The target was a response regulator from Armatimonadota.

Target sequence: MTSDGEPATNGENFVSSAEGQSGAVSAPDSVSSDYRVLAVDDEPTILRLIEFVLDRQGYTVHTATDGDDALVVAAQFRPHLIILDIMMPRKDGFAVTEAIRAHPDLAHTPIIVLSAKAQDTDLAQGEAVGVDAYLTKPFEPDALIAAVEKYLPALSPPK

Starting minibinder sequence: PSEFVRILEELRDDAVDRGPDEEVFEDLLNFARYVLERTGEGDREEVKEIMREFREVYYRRRRQ

Predicted starting complex, target first:
Amino acid sequence: MTSDGEPATNGENFVSSAEGQSGAVSAPDSVSSDYRVLAVDDEPTILRLIEFVLDRQGYTVHTATDGDDALVVAAQFRPHLIILDIMMPRKDGFAVTEAIRAHPDLAHTPIIVLSAKAQDTDLAQGEAVGVDAYLTKPFEPDALIAAVEKYLPALSPPK
Amino acid sequence: PSEFVRILEELRDDAVDRGPDEEVFEDLLNFARYVLERTGEGDREEVKEIMREFREVYYRRRRQ
Repeated sequence: MTSDGEPATNGENFVSSAEGQSGAVSAPDSVSSDYRVLAVDDEPTILRLIEFVLDRQGYTVHTATDGDDALVVAAQFRPHLIILDIMMPRKDGFAVTEAIRAHPDLAHTPIIVLSAKAQDTDLAQGEAVGVDAYLTKPFEPDALIAAVEKYLPALSPPK
Repeated sequence: PSEFVRILEELRDDAVDRGPDEEVFEDLLNFARYVLERTGEGDREEVKEIMREFREVYYRRRRQ
């Protein structure tokens, strides 16, 4: 068993070692292609769209299909930003946000919530649990990119 | 085929098989338009055909 190096997972930028990658994590000052985004949605089609769009922008993207899986992945992956659907069957996005905010290593991670329509009750609940931004479904891919770029450096211009 | 065409074919096959909710089809149409604006001339007709297939599935489901 070796935990000394960063084990790069093929096809995914999953971080499985706590020693080499989480030990001194701080926000980098310079532009890097190692900006990690976690997308959480119970609809596989939406995850695939987000993954394709953001991967082409140079971000490293992982996905989760439910709120419990999202918390496990976030703790291991240590994303710089989380995109989170609020309408999930067992643990909605507000509950996931609350859990992330309680996690000592993830508490400050920006969270963009996907919402079918921004309503007063969703906005109030989001503010209470610490959501950073909203993106309305149906979303434009360019709007998704713009929302991410508010928190992460722009890495690749679209063609 | 280009990565743009490949992803659209994957999404089309998935949508035909699963028939996701109306909201998802609007995201698919937005994505197909995004792809069309960024794809080369050699692939544009294939992208447009996939867009027609998305629209057909979308409008069929709205009738229900």

All structures and effects on binding described here came from computational prediction, and none was measured in a laboratory.

## Variant 1: position 10

With leucine in place of Glu10 in the binder, predicted binding went down. Glu10, on the first helix, had formed a salt bridge with the target's Arg48, whereas leucine made no lasting contact. The binder's Arg18 also lost its hydrogen bond to the target's Thr45. Removing the charge pair probably accounted for the decline, and the starting design remained the current lead.

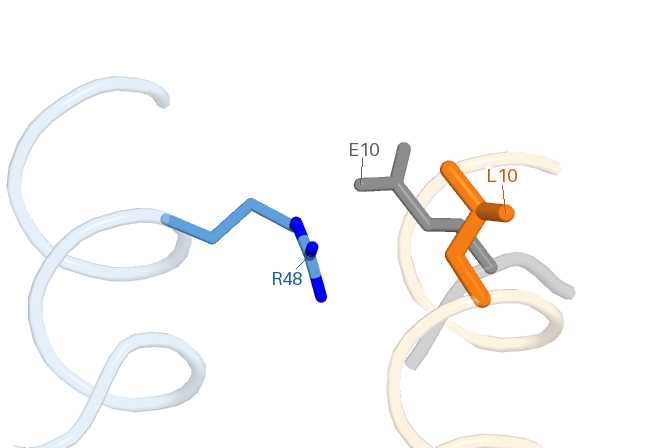
Leucine in place of Glu10 near the target's Arg48, with the old side chain gray, the new one orange and the target blue. These views use one predicted model apiece and draw its polar contacts as dashes; the description keeps to bonds found in a majority of the models.

## Variant 2: positions 3 and 14

Proline in place of Glu3, with glutamine in place of Asp14, drew a prediction of far worse binding. Glu3 had rested against the target's Phe52 and paired with its Arg56, while Asp14 had hydrogen-bonded to its Thr45. The variant could not be placed reliably on the target, so its contacts were unknown and neither substitution could be singled out.

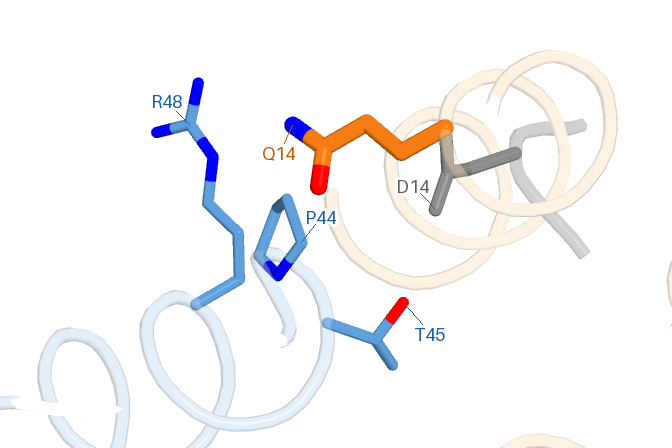
Glutamine in place of Asp14, with the target's Pro44, Thr45 and Arg48.

## Variant 3: position 30

Putting alanine in place of Asn30 was expected to make binding much weaker. From the binder's second helix, Asn30 had hydrogen-bonded to the backbone of the target's Phe139 and leaned on the neighboring Glu140. Alanine only grazed Glu140. A methyl side chain cannot form hydrogen bonds, which suggested that this exposed target loop needed a polar partner.

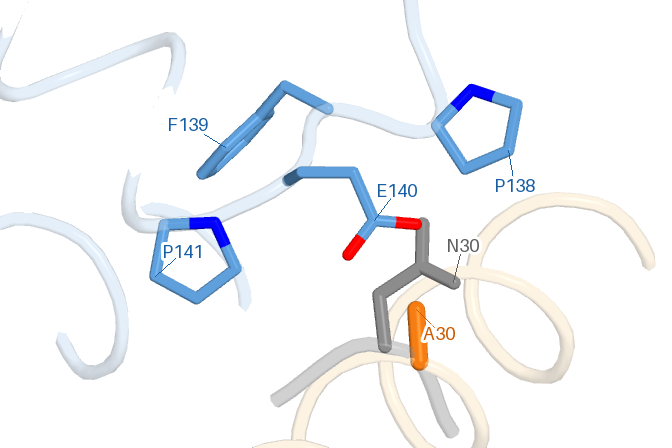
Alanine in place of Asn30, with the target's Pro138, Phe139, Glu140 and Pro141.

## Variant 4: positions 7 and 39

When the binder received arginine in place of Ile7 and valine in place of Thr39, predicted binding went up. Ile7 had lain against the target's Arg48 and Phe52, and arginine kept only the Phe52 contact. Position 39, in a binder loop, had no lasting target contact before or after, while the binder's Tyr34 gained one with the target's Val53.

Arginine can lie favorably against an aromatic ring, but the contacts did not establish which substitution helped. Both were carried forward in the current lead.

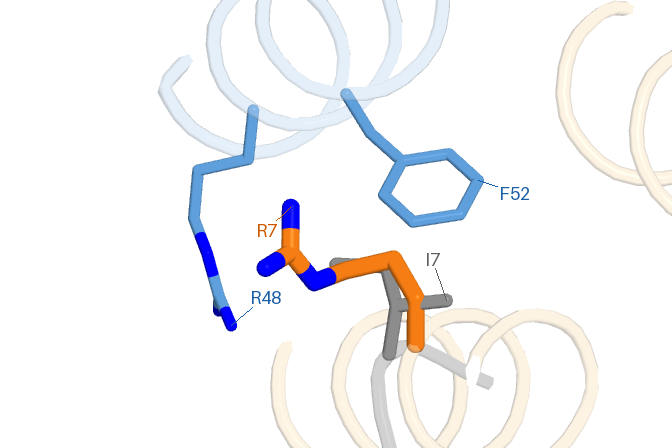
Arginine in place of Ile7, with the target's Arg48 and Phe52.

## Variant 5: positions 3 and 7

For tryptophan in place of Glu3 and tyrosine in place of Arg7, the computed verdict was far worse. Both original residues had touched the target's Phe52, and Glu3 had also paired with its Arg56. No dependable complex emerged. The two rings may have crowded Phe52, or the missing negative charge may have mattered.

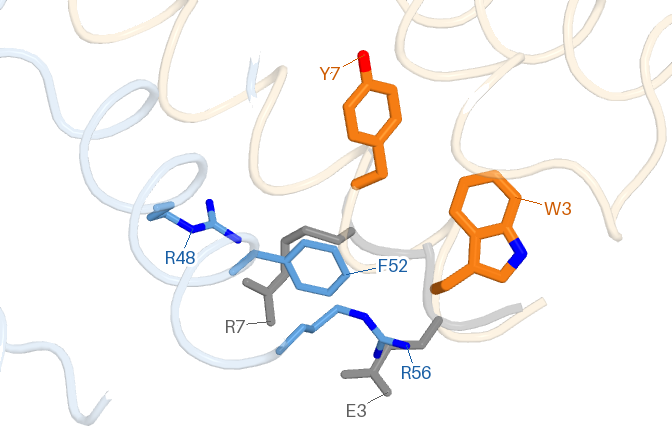
Tryptophan in place of Glu3 and tyrosine in place of Arg7, laid onto the earlier design's pose, with the target's Arg48, Phe52 and Arg56.

## Variant 6: positions 3 and 10

Introducing alanine in place of Glu3 and aspartate in place of Glu10 was predicted to weaken binding greatly. Alanine lost the salt bridge to the target's Arg56 and scarcely reached its Phe52. Glu10 by then only brushed the target's Arg48, and the shorter aspartate made no lasting contact. The binder's Leu11 and Arg18 also lost links to the target's Leu49 and Thr45, respectively. Position 3 gave up more than position 10, although its effect was not isolated.

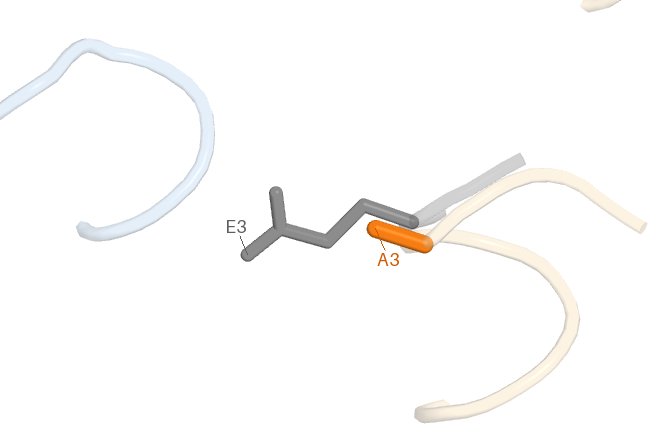
Alanine in place of Glu3, with the old binder laid onto the new pose and no target residue near enough to draw.

## Variant 7: position 11

With tyrosine in place of Leu11, modelled binding fell sharply. Leucine had nestled against the target's Thr45, Arg48 and Leu49. Tyrosine kept the last two contacts and hydrogen-bonded to the backbone of those residues, but the binder's Asp14 lost its hydrogen bond to Thr45, and its Arg18 left the target's Pro44. The larger ring apparently disturbed the fit farther along the first helix, at a cost its new bonds did not repay.

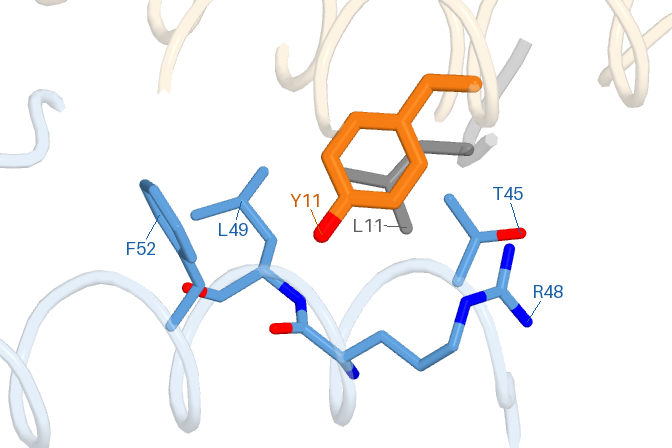
Tyrosine in place of Leu11, with the target's Thr45, Arg48, Leu49 and Phe52.

## Variant 8: positions 4 and 23

Tyrosine in place of Phe4, with asparagine in place of Glu23, made essentially no difference to predicted binding. Tyrosine preserved the ring's contacts with the target's Phe52 and Arg56 and added a hydrogen bond to Arg56. In the current lead, Glu23 merely skimmed the target's Met87, so asparagine, which had no lasting contact, gave up little. Neither substitution was kept.

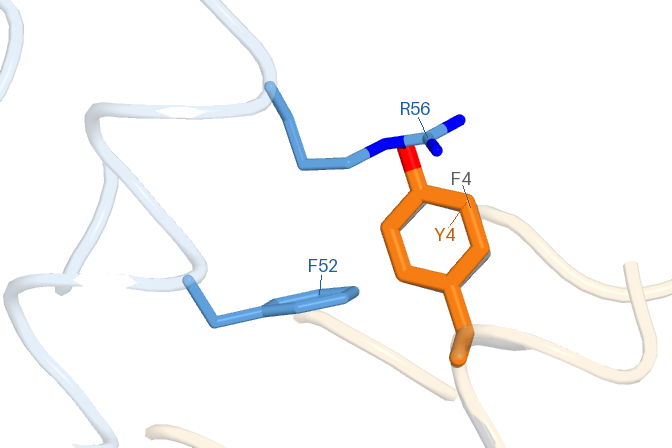
Tyrosine in place of Phe4, with the target's Phe52 and Arg56.

## Variant 9: position 27

Putting glutamine in place of Asp27 was expected to make binding tighter. Aspartate, on the second helix, had touched the target's Ile46, Pro138 and Phe139 and hydrogen-bonded to the Phe139 backbone. Glutamine kept all of these and also reached the target's Leu49. Elsewhere, the binder's Asp14 no longer sat close to the like-charged Glu43 of the target, and its Asn30 lost a nonpolar contact with Phe139.

A longer, neutral side chain probably suited these hydrophobic surroundings while still satisfying the backbone. This variant became the current lead.

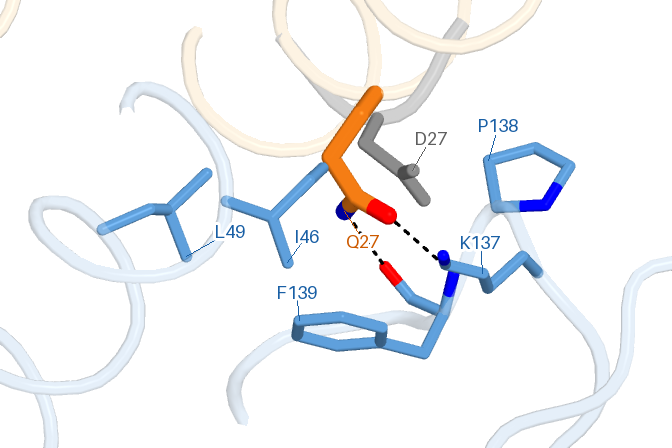
Glutamine in place of Asp27, with the target's Ile46, Leu49, Lys137, Pro138 and Phe139.

## Variant 10: positions 3 and 11

When the binder carried arginine in place of Glu3 and methionine in place of Leu11, predicted binding dropped steeply. Arginine still touched the target's Phe52 but could not pair with its positive Arg56. Methionine retained leucine's contacts with the target's Arg48 and Leu49 and added Thr45. The binder's Arg7 gained a hydrogen bond to the Arg48 backbone, while its Asn30 lost one to the target's Pro138 backbone. Charge reversal was a plausible cause, though methionine could not be excluded.

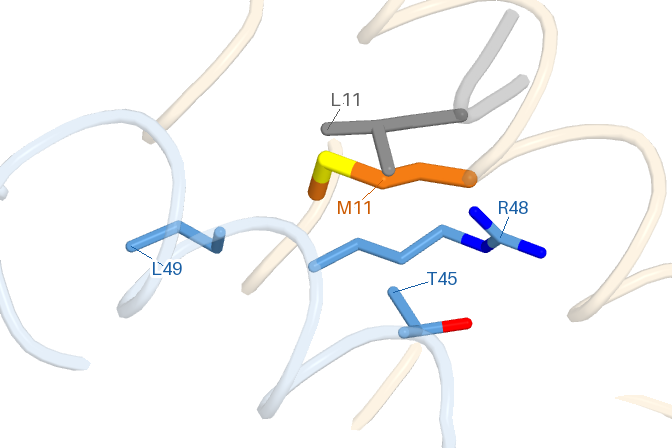
Methionine in place of Leu11, with the target's Thr45, Arg48 and Leu49.

## Variant 11: positions 27 and 30

For methionine in place of Gln27 and phenylalanine in place of Asn30, the prediction was far worse. Both side chains still lay against the target's loop around Phe139, but their hydrogen bonds to its backbone disappeared, and position 27 lost the target's Leu49. The binder shifted, gaining hydrophobic contacts through Val24, Leu28 and Phe31, while its Glu3 and Phe4 left the target's Phe52 and the Glu3 salt bridge broke. The amides had probably helped hold the binder in register.

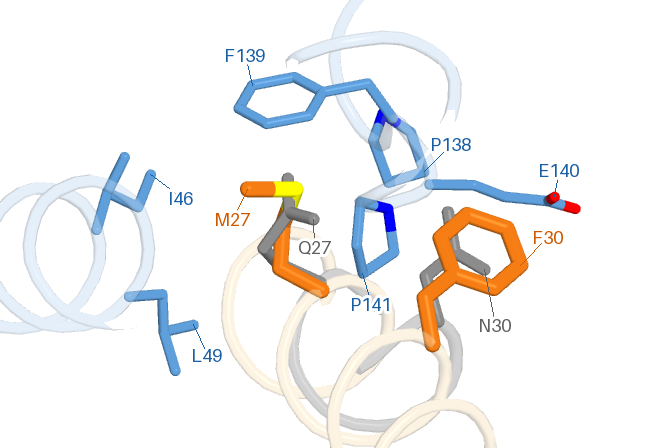
Methionine in place of Gln27 and phenylalanine in place of Asn30, with the target's Ile46, Leu49 and Pro138 through Pro141.

## Variant 12: positions 15 and 23

Introducing asparagine in place of Ala15 and tyrosine in place of Glu23 was expected to make binding far weaker. Ala15 had just reached the target's Thr45. Glu23 now formed a salt bridge with the target's Lys137, despite lying near its negative Asp41. The variant's placement was too uncertain to distinguish crowding at position 15 from loss of that charge pair.

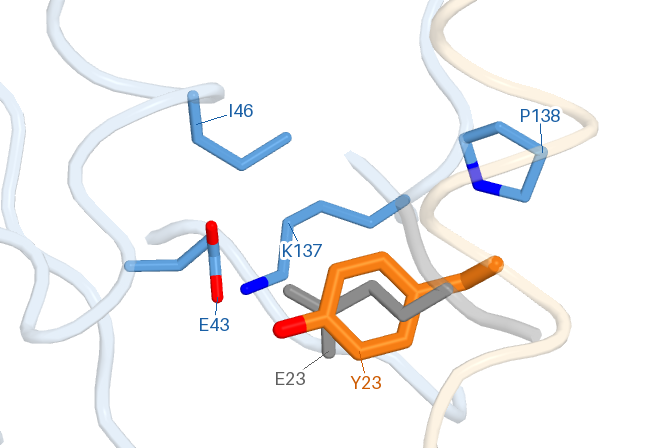
Tyrosine in place of Glu23, with the target's Glu43, Ile46, Lys137 and Pro138.

## Variant 13: position 34

With glutamine in place of Tyr34, predicted binding declined greatly, and no reliable arrangement was found. The tyrosine, on the second helix, had spanned the target's Val53, Pro141 and Asp142. Its broad ring probably covered the valine and proline in a way that a narrow, polar side chain could not.

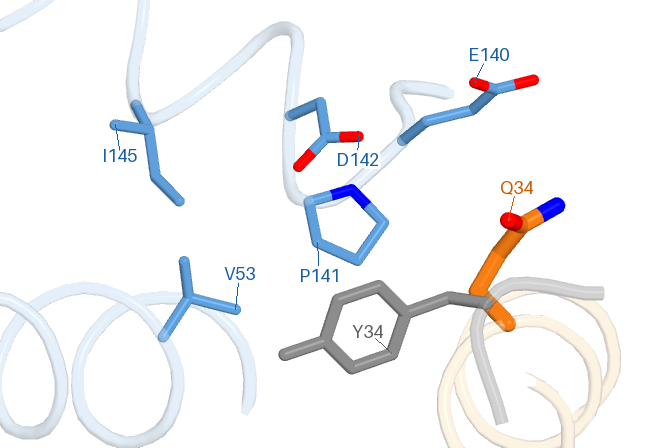
Glutamine in place of Tyr34, with the target's Val53, Glu140, Pro141, Asp142 and Ile145.

## Variant 14: positions 15 and 23

Serine in place of Ala15, with glutamine in place of Glu23, was computed to be far worse. Serine, like alanine, only grazed the target's Thr45. Glutamine still lay against the target's Lys137 but formed no salt bridge. This pointed toward the lost charge, although asparagine had been tolerated in variant 8, whose parent lacked the bridge, and serine may have contributed.

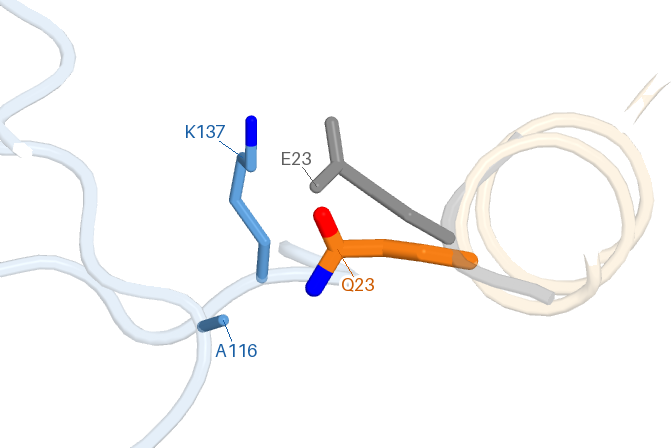
Glutamine in place of Glu23, with the old binder laid onto the new pose, beside the target's Ala116 and Lys137.

## Variant 15: position 31

Putting serine in place of Phe31 was predicted to make binding much weaker. Phenylalanine had covered the target's Leu49, Phe52 and Val53, whereas serine reached only Leu49. The binder's Tyr34 picked up the target's Ile145, but its Glu3 lost Phe52. The small, polar residue presumably left this hydrophobic patch poorly filled.

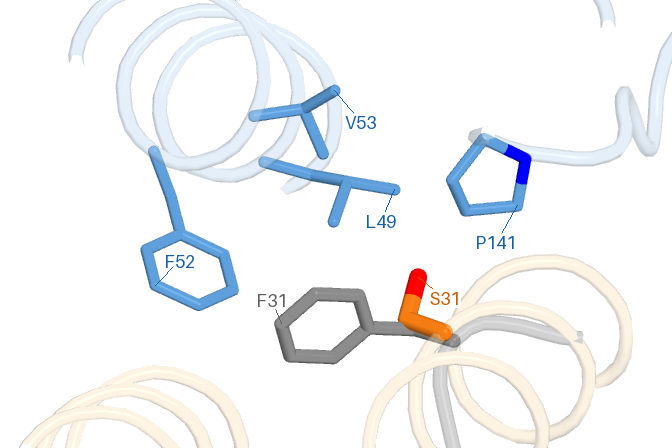
Serine in place of Phe31, with the target's Leu49, Phe52, Val53 and Pro141.

## Variant 16: positions 11 and 23

When the binder had serine in place of Leu11 and valine in place of Glu23, modelled binding went down markedly. Leucine had rested on the target's Arg48 and Leu49, and glutamate had paired with its Lys137. No trustworthy complex was obtained, so the loss of hydrophobic bulk could not be separated from the loss of charge.

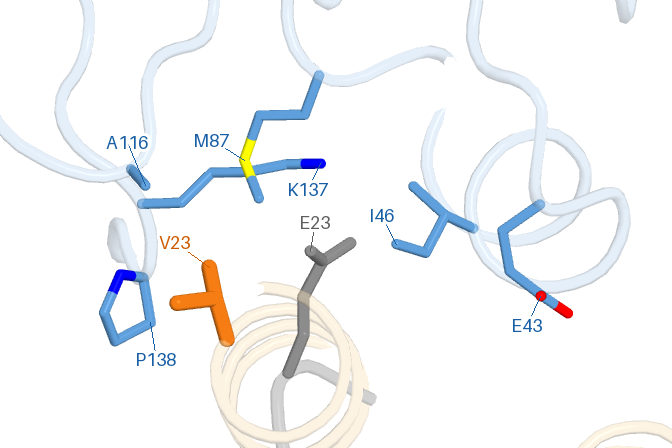
Valine in place of Glu23, with the target's Glu43, Ile46, Met87, Ala116, Lys137 and Pro138.

## What the predictions favored

The best design was variant 9, which carried arginine in place of Ile7, glutamine in place of Asp27 and valine in place of Thr39. It was predicted to bind far better than the starting design, with a confidently modelled interface.

Final sequence: PSEFVRRLEELRDDAVDRGPDEEVFEQLLNFARYVLERVGEGDREEVKEIMREFREVYYRRRRQ

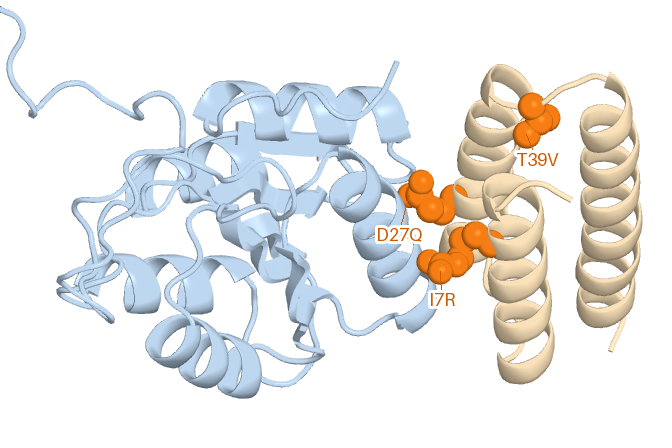
The final complex, with the target pale blue, the binder pale orange and the side chains that differ from the start as orange spheres.

The predictions favored hydrophobic cover for the target's Leu49, Phe52, Val53 and Pro141, supplied by aromatic rings at binder positions 31 and 34 and leucine at 11. Binder position 4 appeared to accept either phenylalanine or tyrosine. Against the target's backbone at Pro138 and Phe139, they favored amides: glutamine at binder position 27 and asparagine at 30.

Around this core, they favored complementary charges, with the binder's Glu3 facing the target's Arg56, its Glu23 facing Lys137, and an acidic residue near Arg48, finally Asp14. That evidence came mostly from paired substitutions and was less certain. The binder's Arg33 and Arg38 also paired with the target's Glu140 and Asp142 but were never varied.

The predictions argued against small or nonaromatic polar residues at binder positions 31 and 34, a bulky ring at 11, and trading backbone hydrogen bonds for hydrophobic contact.